Nanobody changes at a binding site on avidin

The target is avidin from Parashewanella.

Target sequence: MKRLFHIAIFALSFTSLNTFCQSNFGARRLIGTWKNERGSTLTITQTENDDFIGTFITAVADTKSCIGYPIPFKGSSNGNALAISMSLKDCGSPTTIAMVGNVSKDNKTLDTIYLVQNKGLDSWKARITGHDLYFNVN

Starting nanobody, numbered sequentially along the chain: QVQLQESGGGLVQAGGSLRLSCVASGRTSSDFYMVWFRQAPGKERKFVAAIRGDTATFAESVKGRFTISRDNAKNTVHLQMNSLKPEDTAVYYCHSFDIYTWDKYWGKGTQVTVSS

Predicted starting complex, target first:
Amino acid sequence: MKRLFHIAIFALSFTSLNTFCQSNFGARRLIGTWKNERGSTLTITQTENDDFIGTFITAVADTKSCIGYPIPFKGSSNGNALAISMSLKDCGSPTTIAMVGNVSKDNKTLDTIYLVQNKGLDSWKARITGHDLYFNVN
Amino acid sequence: QVQLQESGGGLVQAGGSLRLSCVASGRTSSDFYMVWFRQAPGKERKFVAAIRGDTATFAESVKGRFTISRDNAKNTVHLQMNSLKPEDTAVYYCHSFDIYTWDKYWGKGTQVTVSS
């Protein structure tokens, strides 16, 4: 009789606290891997409220040493809207990338517009803009 | 605090093989990248290979010649370098990136020299 009661109390205490705090809020529905038609991936690994972090692996880059390198990024969300920023300095590129995007209601697509800016002298505007559609990979 | 220690560097003739190891200590997270970079004298540090879980990626210059694997029980990552070329001569650095915290750690490097 004593062993059953201690086991039950212990198990309930751990399960209830962790599950309730983690599952109900913020950008958690974004967690996972999102892949575009060129084979590049955005993998969102952790959220804190509406904020998130992840890695971007590109299949195509002007700086060849960046292909395959897991580029860390940070992002923020507001409902189905999100923004992401990243720097490619660690793989030897002069580049930063900013994205804004929209996640579909069924959580299957992420439709983005991105800006690419290289480091340089005093002048700046984004050098390249583009559009990418990402699909949730389960 | 994570500490990284590389080993297995040395001198090898072109066409030969080397196996590098990186041992991590002090890690508290189970989800992280282990990354190899290399730096030739007077050159920028360049990406070689990365592994997270069972997924590995490679720089184009080493695809098909290098493989990467991990031994979770020993907190060790291995870089198997086959068909070595003089262009592979560099200091090889182990790098770890914790995808939970963005904490980054670097090893001291190990010299690889490929002679013709």
């Amino acid at each position: 009789m004593k062993r059953l009661f201690h086991i039950a109390i212990f198990a309930l205490s751990f399960t209830s606290l962790n599950t309730f705090c983690q599952s109900n809020f913020g950008a958690r529905r974004l967690i996972g891997t999102w892949k575009n038609e060129r084979g590049s991936t955005l993998t969102i690994t952790q959220t804190e409220n509406d904020d998130f972090i992840g890695t971007f692996i590109t299949a195509v880059a002007d700086t060849k040493s960046c292909i395959g390198y897991p580029i860390p990024f940070k992002g923020s969300s507001n409902g189905n809207a999100l923004a992401i920023s990243m720097s490619l300095k660690d793989c030897g590129s002069p580049t930063t990338i900013a994205m804004v995007g929209n996640v579909s209601k069924d959580n299957k697509t992420l439709d983005t517009i991105y800006l690419v800016q290289n480091k340089g002298l005093d002048s700046w505007k984004a050098r390249i803009t583009g559009h990418d559609l990402y699909f949730n990979v389960n | 605090q994570v500490q990284l220690q590389e080993s297995g560097g040395g001198l090898v003739q072109a066409g030969g093989s080397l196996r590098l190891s990186c041992v991590a200590s002090g890690r508290t997270s189970s989800d992280f990248y282990m990354v190899w970079f290399r730096q030739a004298p007077g050159k920028e540090r360049k990406f070689v290979a990365a592994i997270r879980g069972d997924t590995a990626t490679f720089a184009e210059s080493v695809k098909g010649r290098f493989t990467i694997s991990r031994d979770n029980a020993k907190n060790t990552v291995h870089l198997q370098m086959n068909s070595l070329k003089p262009e592979d001569t560099a200091v090889y650095y182990c790098h770890s990136f914790d995808i939970y915290t963005w904490d980054k750690y670097w090893g001291k490097g190990t010299q690889v020299t490929v002679s013709s």

Every structure and every binding outcome described here is a computed prediction; nothing was measured in a laboratory.

1. The first trial makes two changes to the starting nanobody: Ala56 to Thr in CDR2 and Ile99 to Leu in CDR3. Ala56 has no steady contact with the target. Ile99 packs against the target's Thr45 and also holds it with a hydrogen bond from its own backbone. The double variant looks like a better binder than the starting design, by prediction, and both changes are carried forward. In the new model Thr56 still has no steady contact, and Leu99 only lightly touches the target's Thr45, Gln46, Ile53 and Thr55. These contacts do not explain the gain, and the trial cannot say which change produces it.

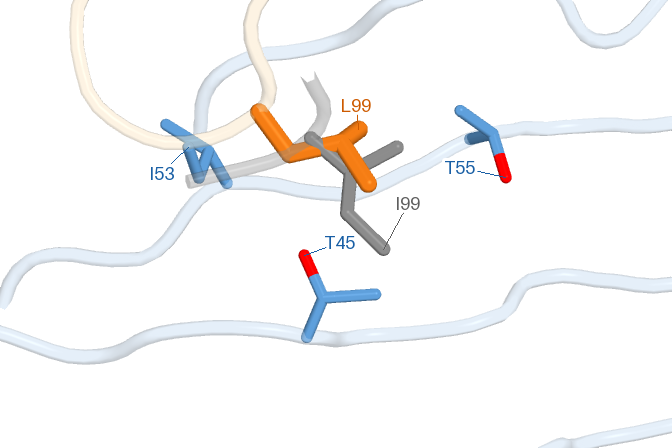
Ile99 to Leu in close-up, with the old side chain in gray, the new one in orange and the target's Thr45, Ile53 and Thr55 in blue. Only one of the repeated predictions is pictured each time, with dashes for its possible hydrogen bonds; the text goes by what most predictions agree on, which may be fewer bonds.

2. The next trial changes Arg52 to Lys in CDR2 and Phe97 to Met in CDR3. In the starting model Arg52 lies against the target's Thr45, while Phe97 packs on Thr55 and Pro72. Relative to the best design so far, predicted binding deteriorates sharply, and neither change is kept. The model finds no reliable placement for this variant, so its new contacts are unknown. Lys keeps the positive charge of Arg, whereas Met gives up the aromatic ring of Phe; losing that ring may contribute, but the two changes are not separated.

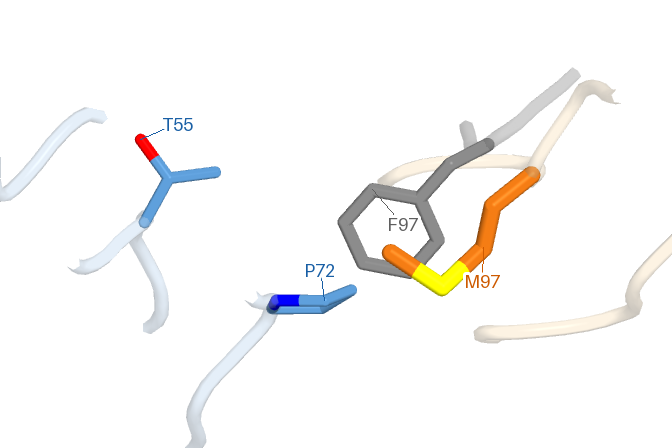
Phe97 to Met, with the variant laid onto the earlier design's pose, beside the target's Thr55 and Pro72.

3. This trial changes Arg52 alone, to Val. The Arg side chain had been resting on the target's Thr45. Arg52 to Val against the best design so far, in predicted binding: advantage to the variant, which becomes the new best. Val52 now packs on the target's Pro70. Nearby, the binder's Tyr33 gains hydrogen bonds to Tyr69 and to the backbone of Pro70, along with packing on Pro72, while the binder's Lys46 loses its contact with Ser65. A small nonpolar side chain probably suits the surface of Pro70 better than a charged one.

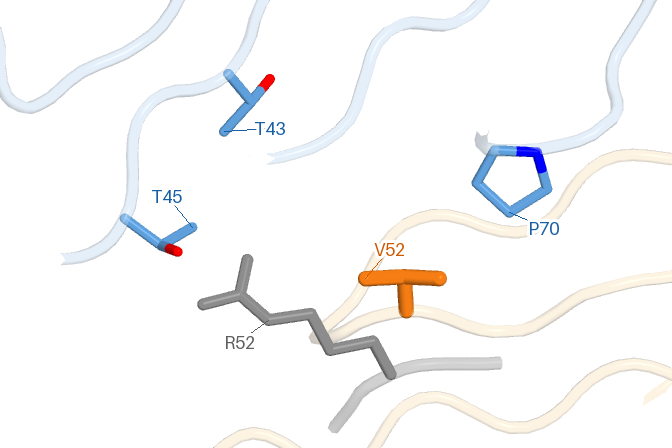
Arg52 to Val in close-up, with the target's Thr43, Thr45 and Pro70.

4. Two changes are made together here: Tyr33 to Phe in CDR1 and Thr57 to Asn in CDR2. Tyr33 packs on the target's Thr55, Pro70 and Pro72, and hydrogen-bonds to Tyr69 and to the backbone of Pro70. Thr57 packs on Ile57 and Gly68, and its side chain hydrogen-bonds to the backbone of Gly68. The predicted affinity class is badly compromised, and the best design so far stands. No dependable pose emerges for the variant. Phe lacks the hydroxyl of Tyr and so cannot replace its hydrogen bonds, which may be part of the loss, but the change at 57 is a possible cause too.

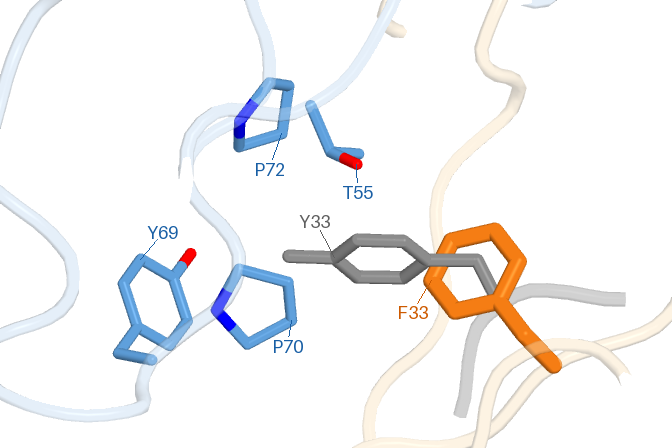
Tyr33 to Phe, with the variant laid onto the earlier design's pose, near the target's Thr55, Tyr69, Pro70 and Pro72.

5. The same pair, Tyr33 to Phe and Thr57 to Asn, is now joined by Val52 to Trp in CDR2. Val52 packs on the target's Pro70; Tyr33 and Thr57 have the contacts just described. For the triple variant, the predicted strength of binding shrinks greatly, and nothing is carried forward. Again the model cannot place the binder with confidence. Trp offers a much larger nonpolar surface than Val, yet adding it does not rescue the combination. What it does by itself remains open.

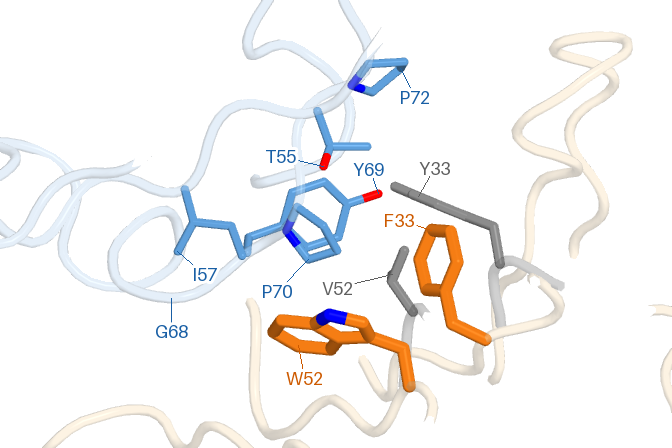
Tyr33 to Phe and Val52 to Trp in close-up, with the target's Thr55, Ile57, Gly68, Tyr69, Pro70 and Pro72.

6. This trial changes Val35 to Ser in CDR1 and Trp102 to Gln in CDR3. Val35 packs on the target's Tyr69, and Trp102 spreads over Ile53, Pro72, Phe73 and Lys74. The variant looks like a far worse binder than the best design so far, in the model's estimate, and both changes are dropped. The predicted complex has no trustworthy arrangement. Both replacements put a polar side chain where a nonpolar or aromatic one had been packing, which plausibly weakens the interface, though the share of each is unknown.

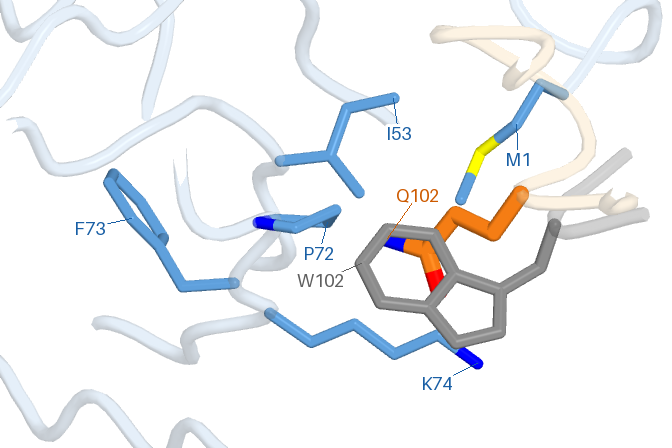
Trp102 to Gln, with the variant laid onto the earlier design's pose, near the target's Met1, Ile53, Pro72, Phe73 and Lys74.

7. Phe58 in CDR2 becomes His, and Leu99 in CDR3 returns to Ile. Phe58 makes only slight contact with the target's Ile67, while Leu99 now packs on Ile53, Thr55 and Pro72. Relative to the best design so far, binding is predicted to deteriorate severely, so Phe58 and Leu99 stay. The variant's pose is unresolved. Leu and Ile are equally large and both nonpolar, so size and polarity alone give no reason at 99; side-chain shape may matter there, or the fault may lie with His58.

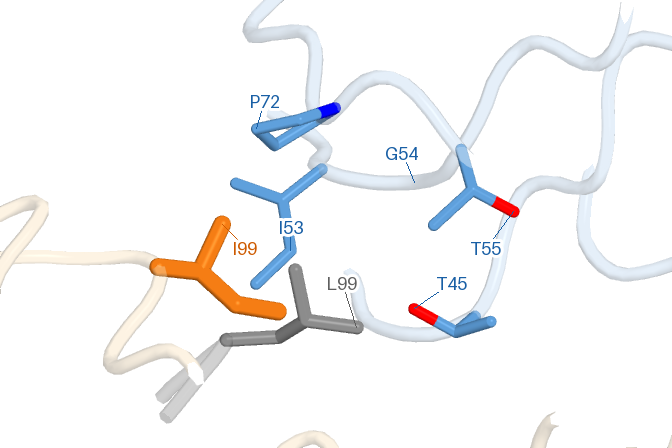
Leu99 to Ile in close-up, with the target's Thr45, Ile53, Gly54, Thr55 and Pro72.

8. Thr57 to Asn is now tried alone. Thr57 packs on the target's Ile57 and Gly68, and its side chain hydrogen-bonds to the backbone of Gly68. Thr57 to Asn against the best design so far, in predicted binding: advantage to the best design so far, which keeps Thr57. Asn57 only grazes Ile57 and Gly68, and the hydrogen bond is gone. Asn is more polar than Thr and lacks its methyl group, so it is probably a poorer partner for Ile57 in this setting.

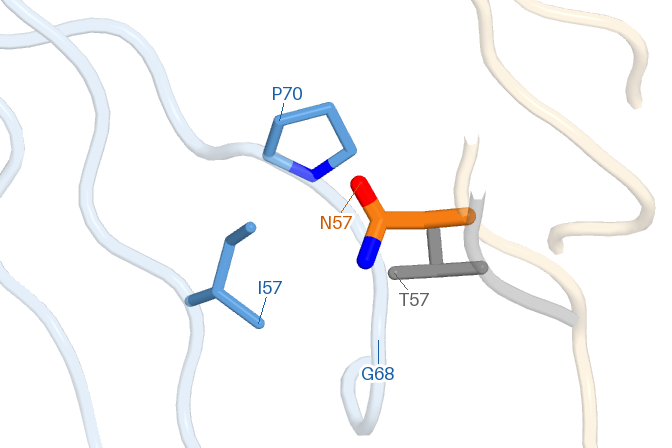
Thr57 to Asn in close-up, with the target's Ile57, Gly68 and Pro70.

9. Arg27 to Glu in CDR1 is paired with Phe97 to Met in CDR3. Arg27 has no steady contact with the target; Phe97 packs on Pro72. The predicted affinity class is compromised, and neither change is retained. Met97 still packs on Pro72 and Glu27 still touches nothing steadily, but the binder's Tyr33 loses its packing on Pro72. The missing aromatic ring at 97 may matter, though the reversal of charge at 27 cannot be excluded.

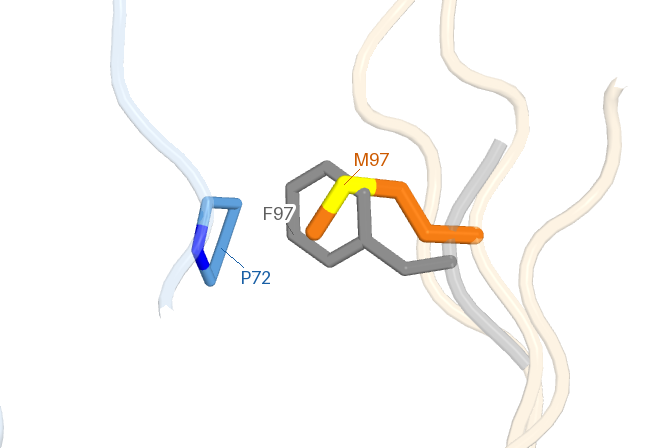
Phe97 to Met in close-up, with the target's Pro72.

10. A single change follows, Val35 to Ile in CDR1. Val35 packs on the target's Tyr69. For this variant, the predicted strength of binding falls heavily, and Val35 is kept. The model gives no firm placement for the altered binder. Ile is nonpolar like Val but one carbon larger, so a likely reading is that space at this position is tight.

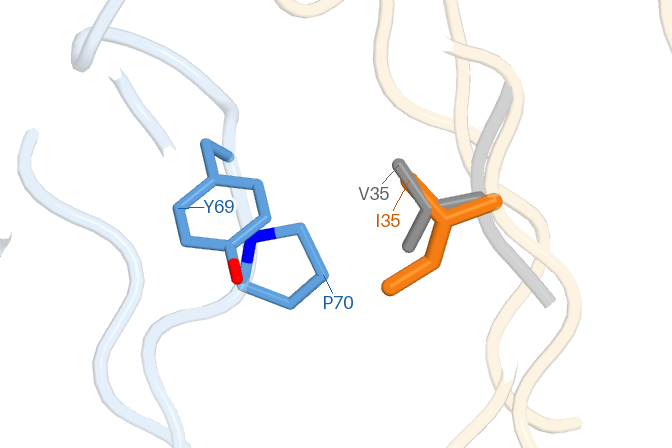
Val35 to Ile, with the variant laid onto the earlier design's pose, beside the target's Tyr69 and Pro70.

11. Here Phe32 in CDR1 becomes Tyr and Tyr100 in CDR3 becomes Leu. Phe32 has no steady contact with the target, and Tyr100 packs on Gln46. The double variant looks like a better binder than the best design so far, again by prediction, and both changes are carried forward. Tyr32 makes a faint contact with the target's Thr45, and Leu100 packs on Gln46 as Tyr100 did. So little changes at the interface that the contacts do not account for the gain, nor is it clear which change matters more.

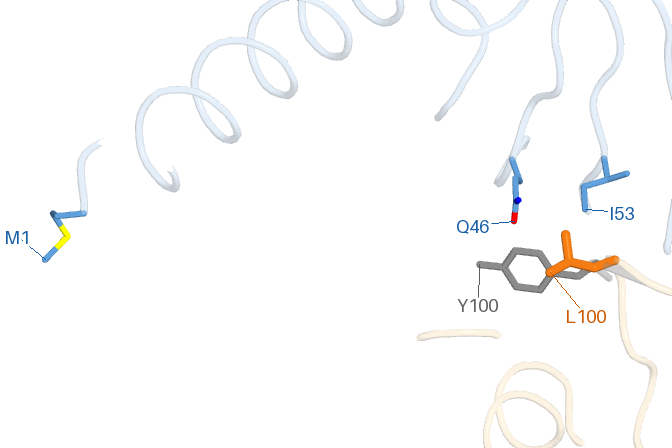
Tyr100 to Leu in close-up, with the target's Met1, Gln46 and Ile53.

12. Tyr33 to Phe returns, this time with Trp102 to Gly in CDR3. Tyr33 packs on the target's Thr55, Pro70 and Pro72 and hydrogen-bonds to Tyr69 and the backbone of Pro70; Trp102 packs on Pro72, Phe73 and Lys74. Relative to the best design so far, predicted binding deteriorates markedly, and both original residues remain. No pose can be relied on. Gly has no side chain with which to replace the broad packing of Trp, a probable contributor alongside the change at 33.

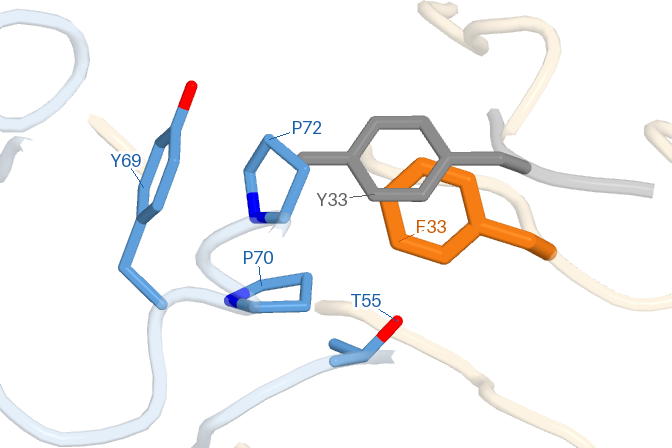
Tyr33 to Phe in close-up, with the target's Thr55, Tyr69, Pro70 and Pro72.

13. Leu100 to Ala is tested alone. Leu100 packs on the target's Gln46. Leu100 to Ala against the best design so far, in predicted binding: advantage to the best design so far, and Leu100 stays. Ala100 just brushes Gln46 and Ile53, although the binder's Trp102 gains packing on Ile53. The smaller side chain probably leaves too little nonpolar surface at this position.

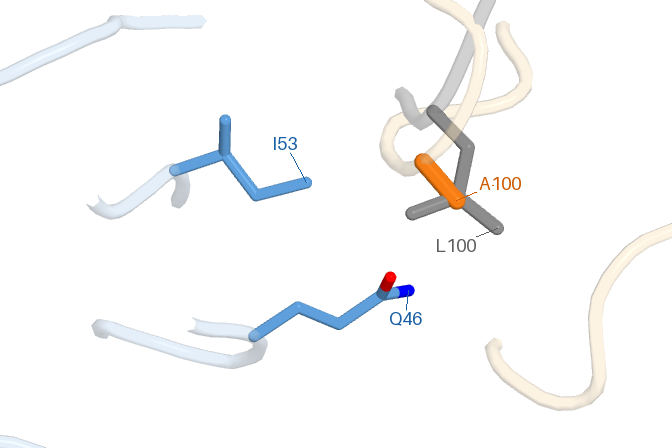
Leu100 to Ala in close-up, with the target's Gln46 and Ile53.

14. Three changes come together: Val52 to Trp and Thr57 to Asn in CDR2, and Asp98 to Ser in CDR3. Val52 packs on the target's Pro70. Thr57 packs on Ile57 and Gly68 and hydrogen-bonds through its side chain to the backbone of Gly68. Asp98 has no steady contact. The predicted affinity class is improved, and all three changes are carried forward. Trp52 packs on Ile57 as well as Pro70, Asn57 keeps the hydrogen bond to Gly68, and Ser98 remains without steady contact. Elsewhere the binder's Phe37 reaches Cys91, the Arg45 side chain hydrogen-bonds to the backbone of Asp90, and Phe47 pairs backbone to backbone with Ser65, while Tyr33 loses both hydrogen bonds and its packing on Pro72. The large Trp may make up for the Ile57 packing that Asn57 gives up, but the trio is not separated.

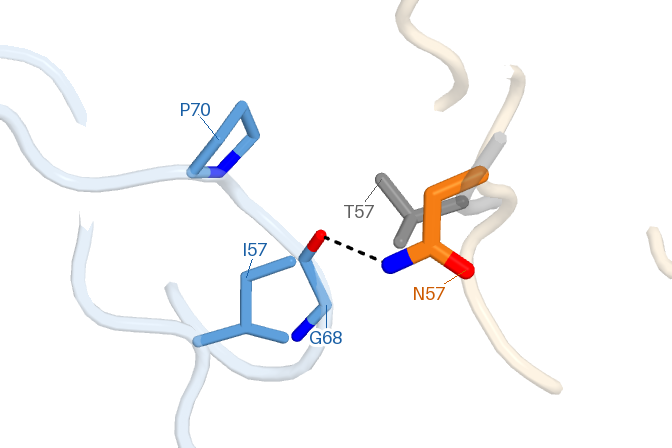
Thr57 to Asn in close-up, with the target's Ile57, Gly68 and Pro70.

15. Leu99 and Trp102, both in CDR3, are each changed to Tyr. Leu99 packs on the target's Gly54, Thr55 and Pro72; Trp102 packs on Pro72, Phe73 and Lys74. For the double variant, the predicted strength of binding drops steeply, and neither Tyr is kept. The model does not settle on a pose. Tyr is bulkier and more polar than Leu, and smaller than Trp, so either site may be poorly filled.

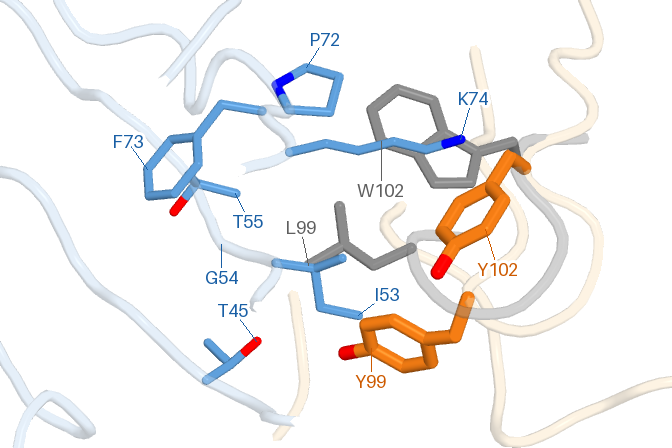
Leu99 to Tyr and Trp102 to Tyr, with the variant laid onto the earlier design's pose, near the target's Thr45, Ile53, Gly54, Thr55, Pro72, Phe73 and Lys74.

16. This trial changes Tyr33 to Arg in CDR1 and Leu99 to Phe in CDR3. Tyr33 now packs on the target's Thr55 and Pro70, and Leu99 on Gly54, Thr55 and Pro72. The variant is predicted to look like a much worse binder than the best design so far, which is left as it was. Its placement is too uncertain to read contacts from. Arg brings charge and loses the aromatic ring at 33, while Phe is larger than Leu at 99; either could be responsible.

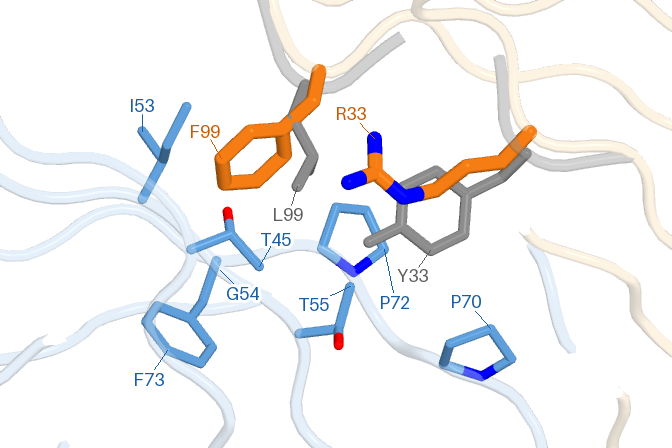
Tyr33 to Arg and Leu99 to Phe, with the variant laid onto the earlier design's pose, near the target's Thr45, Ile53, Gly54, Thr55, Pro70, Pro72 and Phe73.

17. Tyr33 to Trp is combined with Leu100 to Phe. Tyr33 packs on the target's Thr55 and Pro70, and Leu100 lightly touches Gln46 and Ile53. Relative to the best design so far, binding deteriorates strongly in the prediction, and both changes are set aside. Trp33 still packs on Thr55 and Pro70, and Phe100 packs more fully on Gln46 and Ile53. But the binder's Trp52 leaves Ile57 and Pro70 for Thr45, and Arg45 loses its hydrogen bond to Asp90. The added bulk may disturb these neighbors, though which change does so is unresolved.

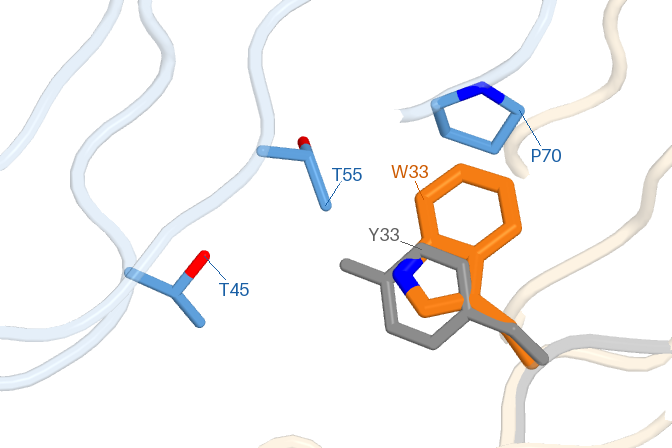
Tyr33 to Trp in close-up, with the target's Thr45, Thr55 and Pro70.

18. Phe58 to Tyr in CDR2 accompanies Leu99 to Val in CDR3. Phe58 has no steady contact with the target, while Leu99 packs on Gly54, Thr55 and Pro72. The double variant against the best design so far, in predicted binding: a large advantage to the best design so far, which is unchanged. The variant's pose is not resolved. Val is smaller than Leu and may fill the site less well, but Tyr58 could also be at fault.

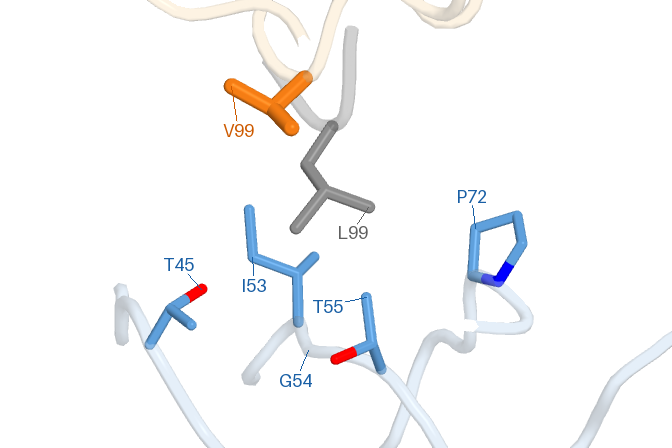
Leu99 to Val, with the variant laid onto the earlier design's pose, near the target's Thr45, Ile53, Gly54, Thr55 and Pro72.

The overall best is the design from trial 14, predicted to bind far better than the starting nanobody. It differs from the start by Phe32 to Tyr, Arg52 to Trp, Ala56 to Thr, Thr57 to Asn, Asp98 to Ser, Ile99 to Leu and Tyr100 to Leu.

Final nanobody sequence: QVQLQESGGGLVQAGGSLRLSCVASGRTSSDYYMVWFRQAPGKERKFVAAIWGDTTNFAESVKGRFTISRDNAKNTVHLQMNSLKPEDTAVYYCHSFSLLTWDKYWGKGTQVTVSS

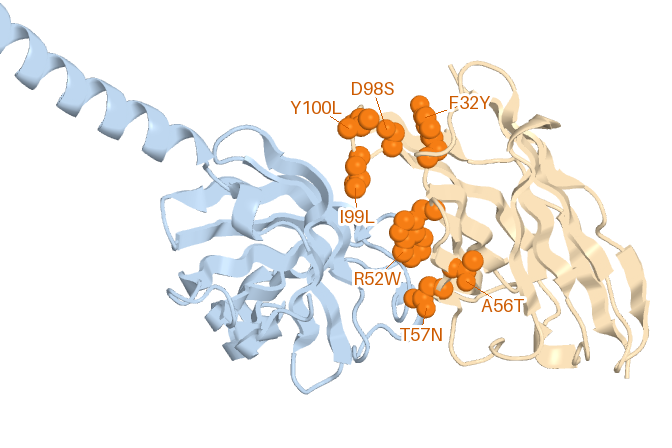
The whole final complex, with the target in pale blue, the binder in pale orange and the side chains that differ from the start as orange spheres.

What this target wants from a binder, as far as the predictions show, is a closely fitted, largely nonpolar surface against its Tyr69, Pro70, Pro72 and Phe73, with a few polar contacts at the edges. The clearest evidence comes from single changes. At binder position 35 the predictions favor Val, and even the slightly larger Ile is heavily penalized. At 100 they favor Leu over Ala. At 52 they favor nonpolar Val over Arg, and Trp also does well there when Asn57 and Ser98 come with it.

Position 57 depends on its surroundings: Asn is worse than Thr beside Val52, yet belongs to the best design beside Trp52. Its hydrogen bond to the backbone of Gly68 is present in that design and absent when Asn is tried alone.

Other preferences are less certain because the changes came in combinations. The predictions favor keeping Tyr33, Leu99 and Trp102, since every variant that replaces one of them after Leu99 is in place fares far worse. Phe97 also seems worth keeping, as both variants with Met there lose ground. The Lys104 salt bridge with Asp90 and the framework contacts of Phe37, Arg45 and Phe47 are part of the final interface but were never tested by changing them.

The predictions advise against polar or undersized replacements where the binder packs on the target, and against assuming that a larger side chain is better because it touches more.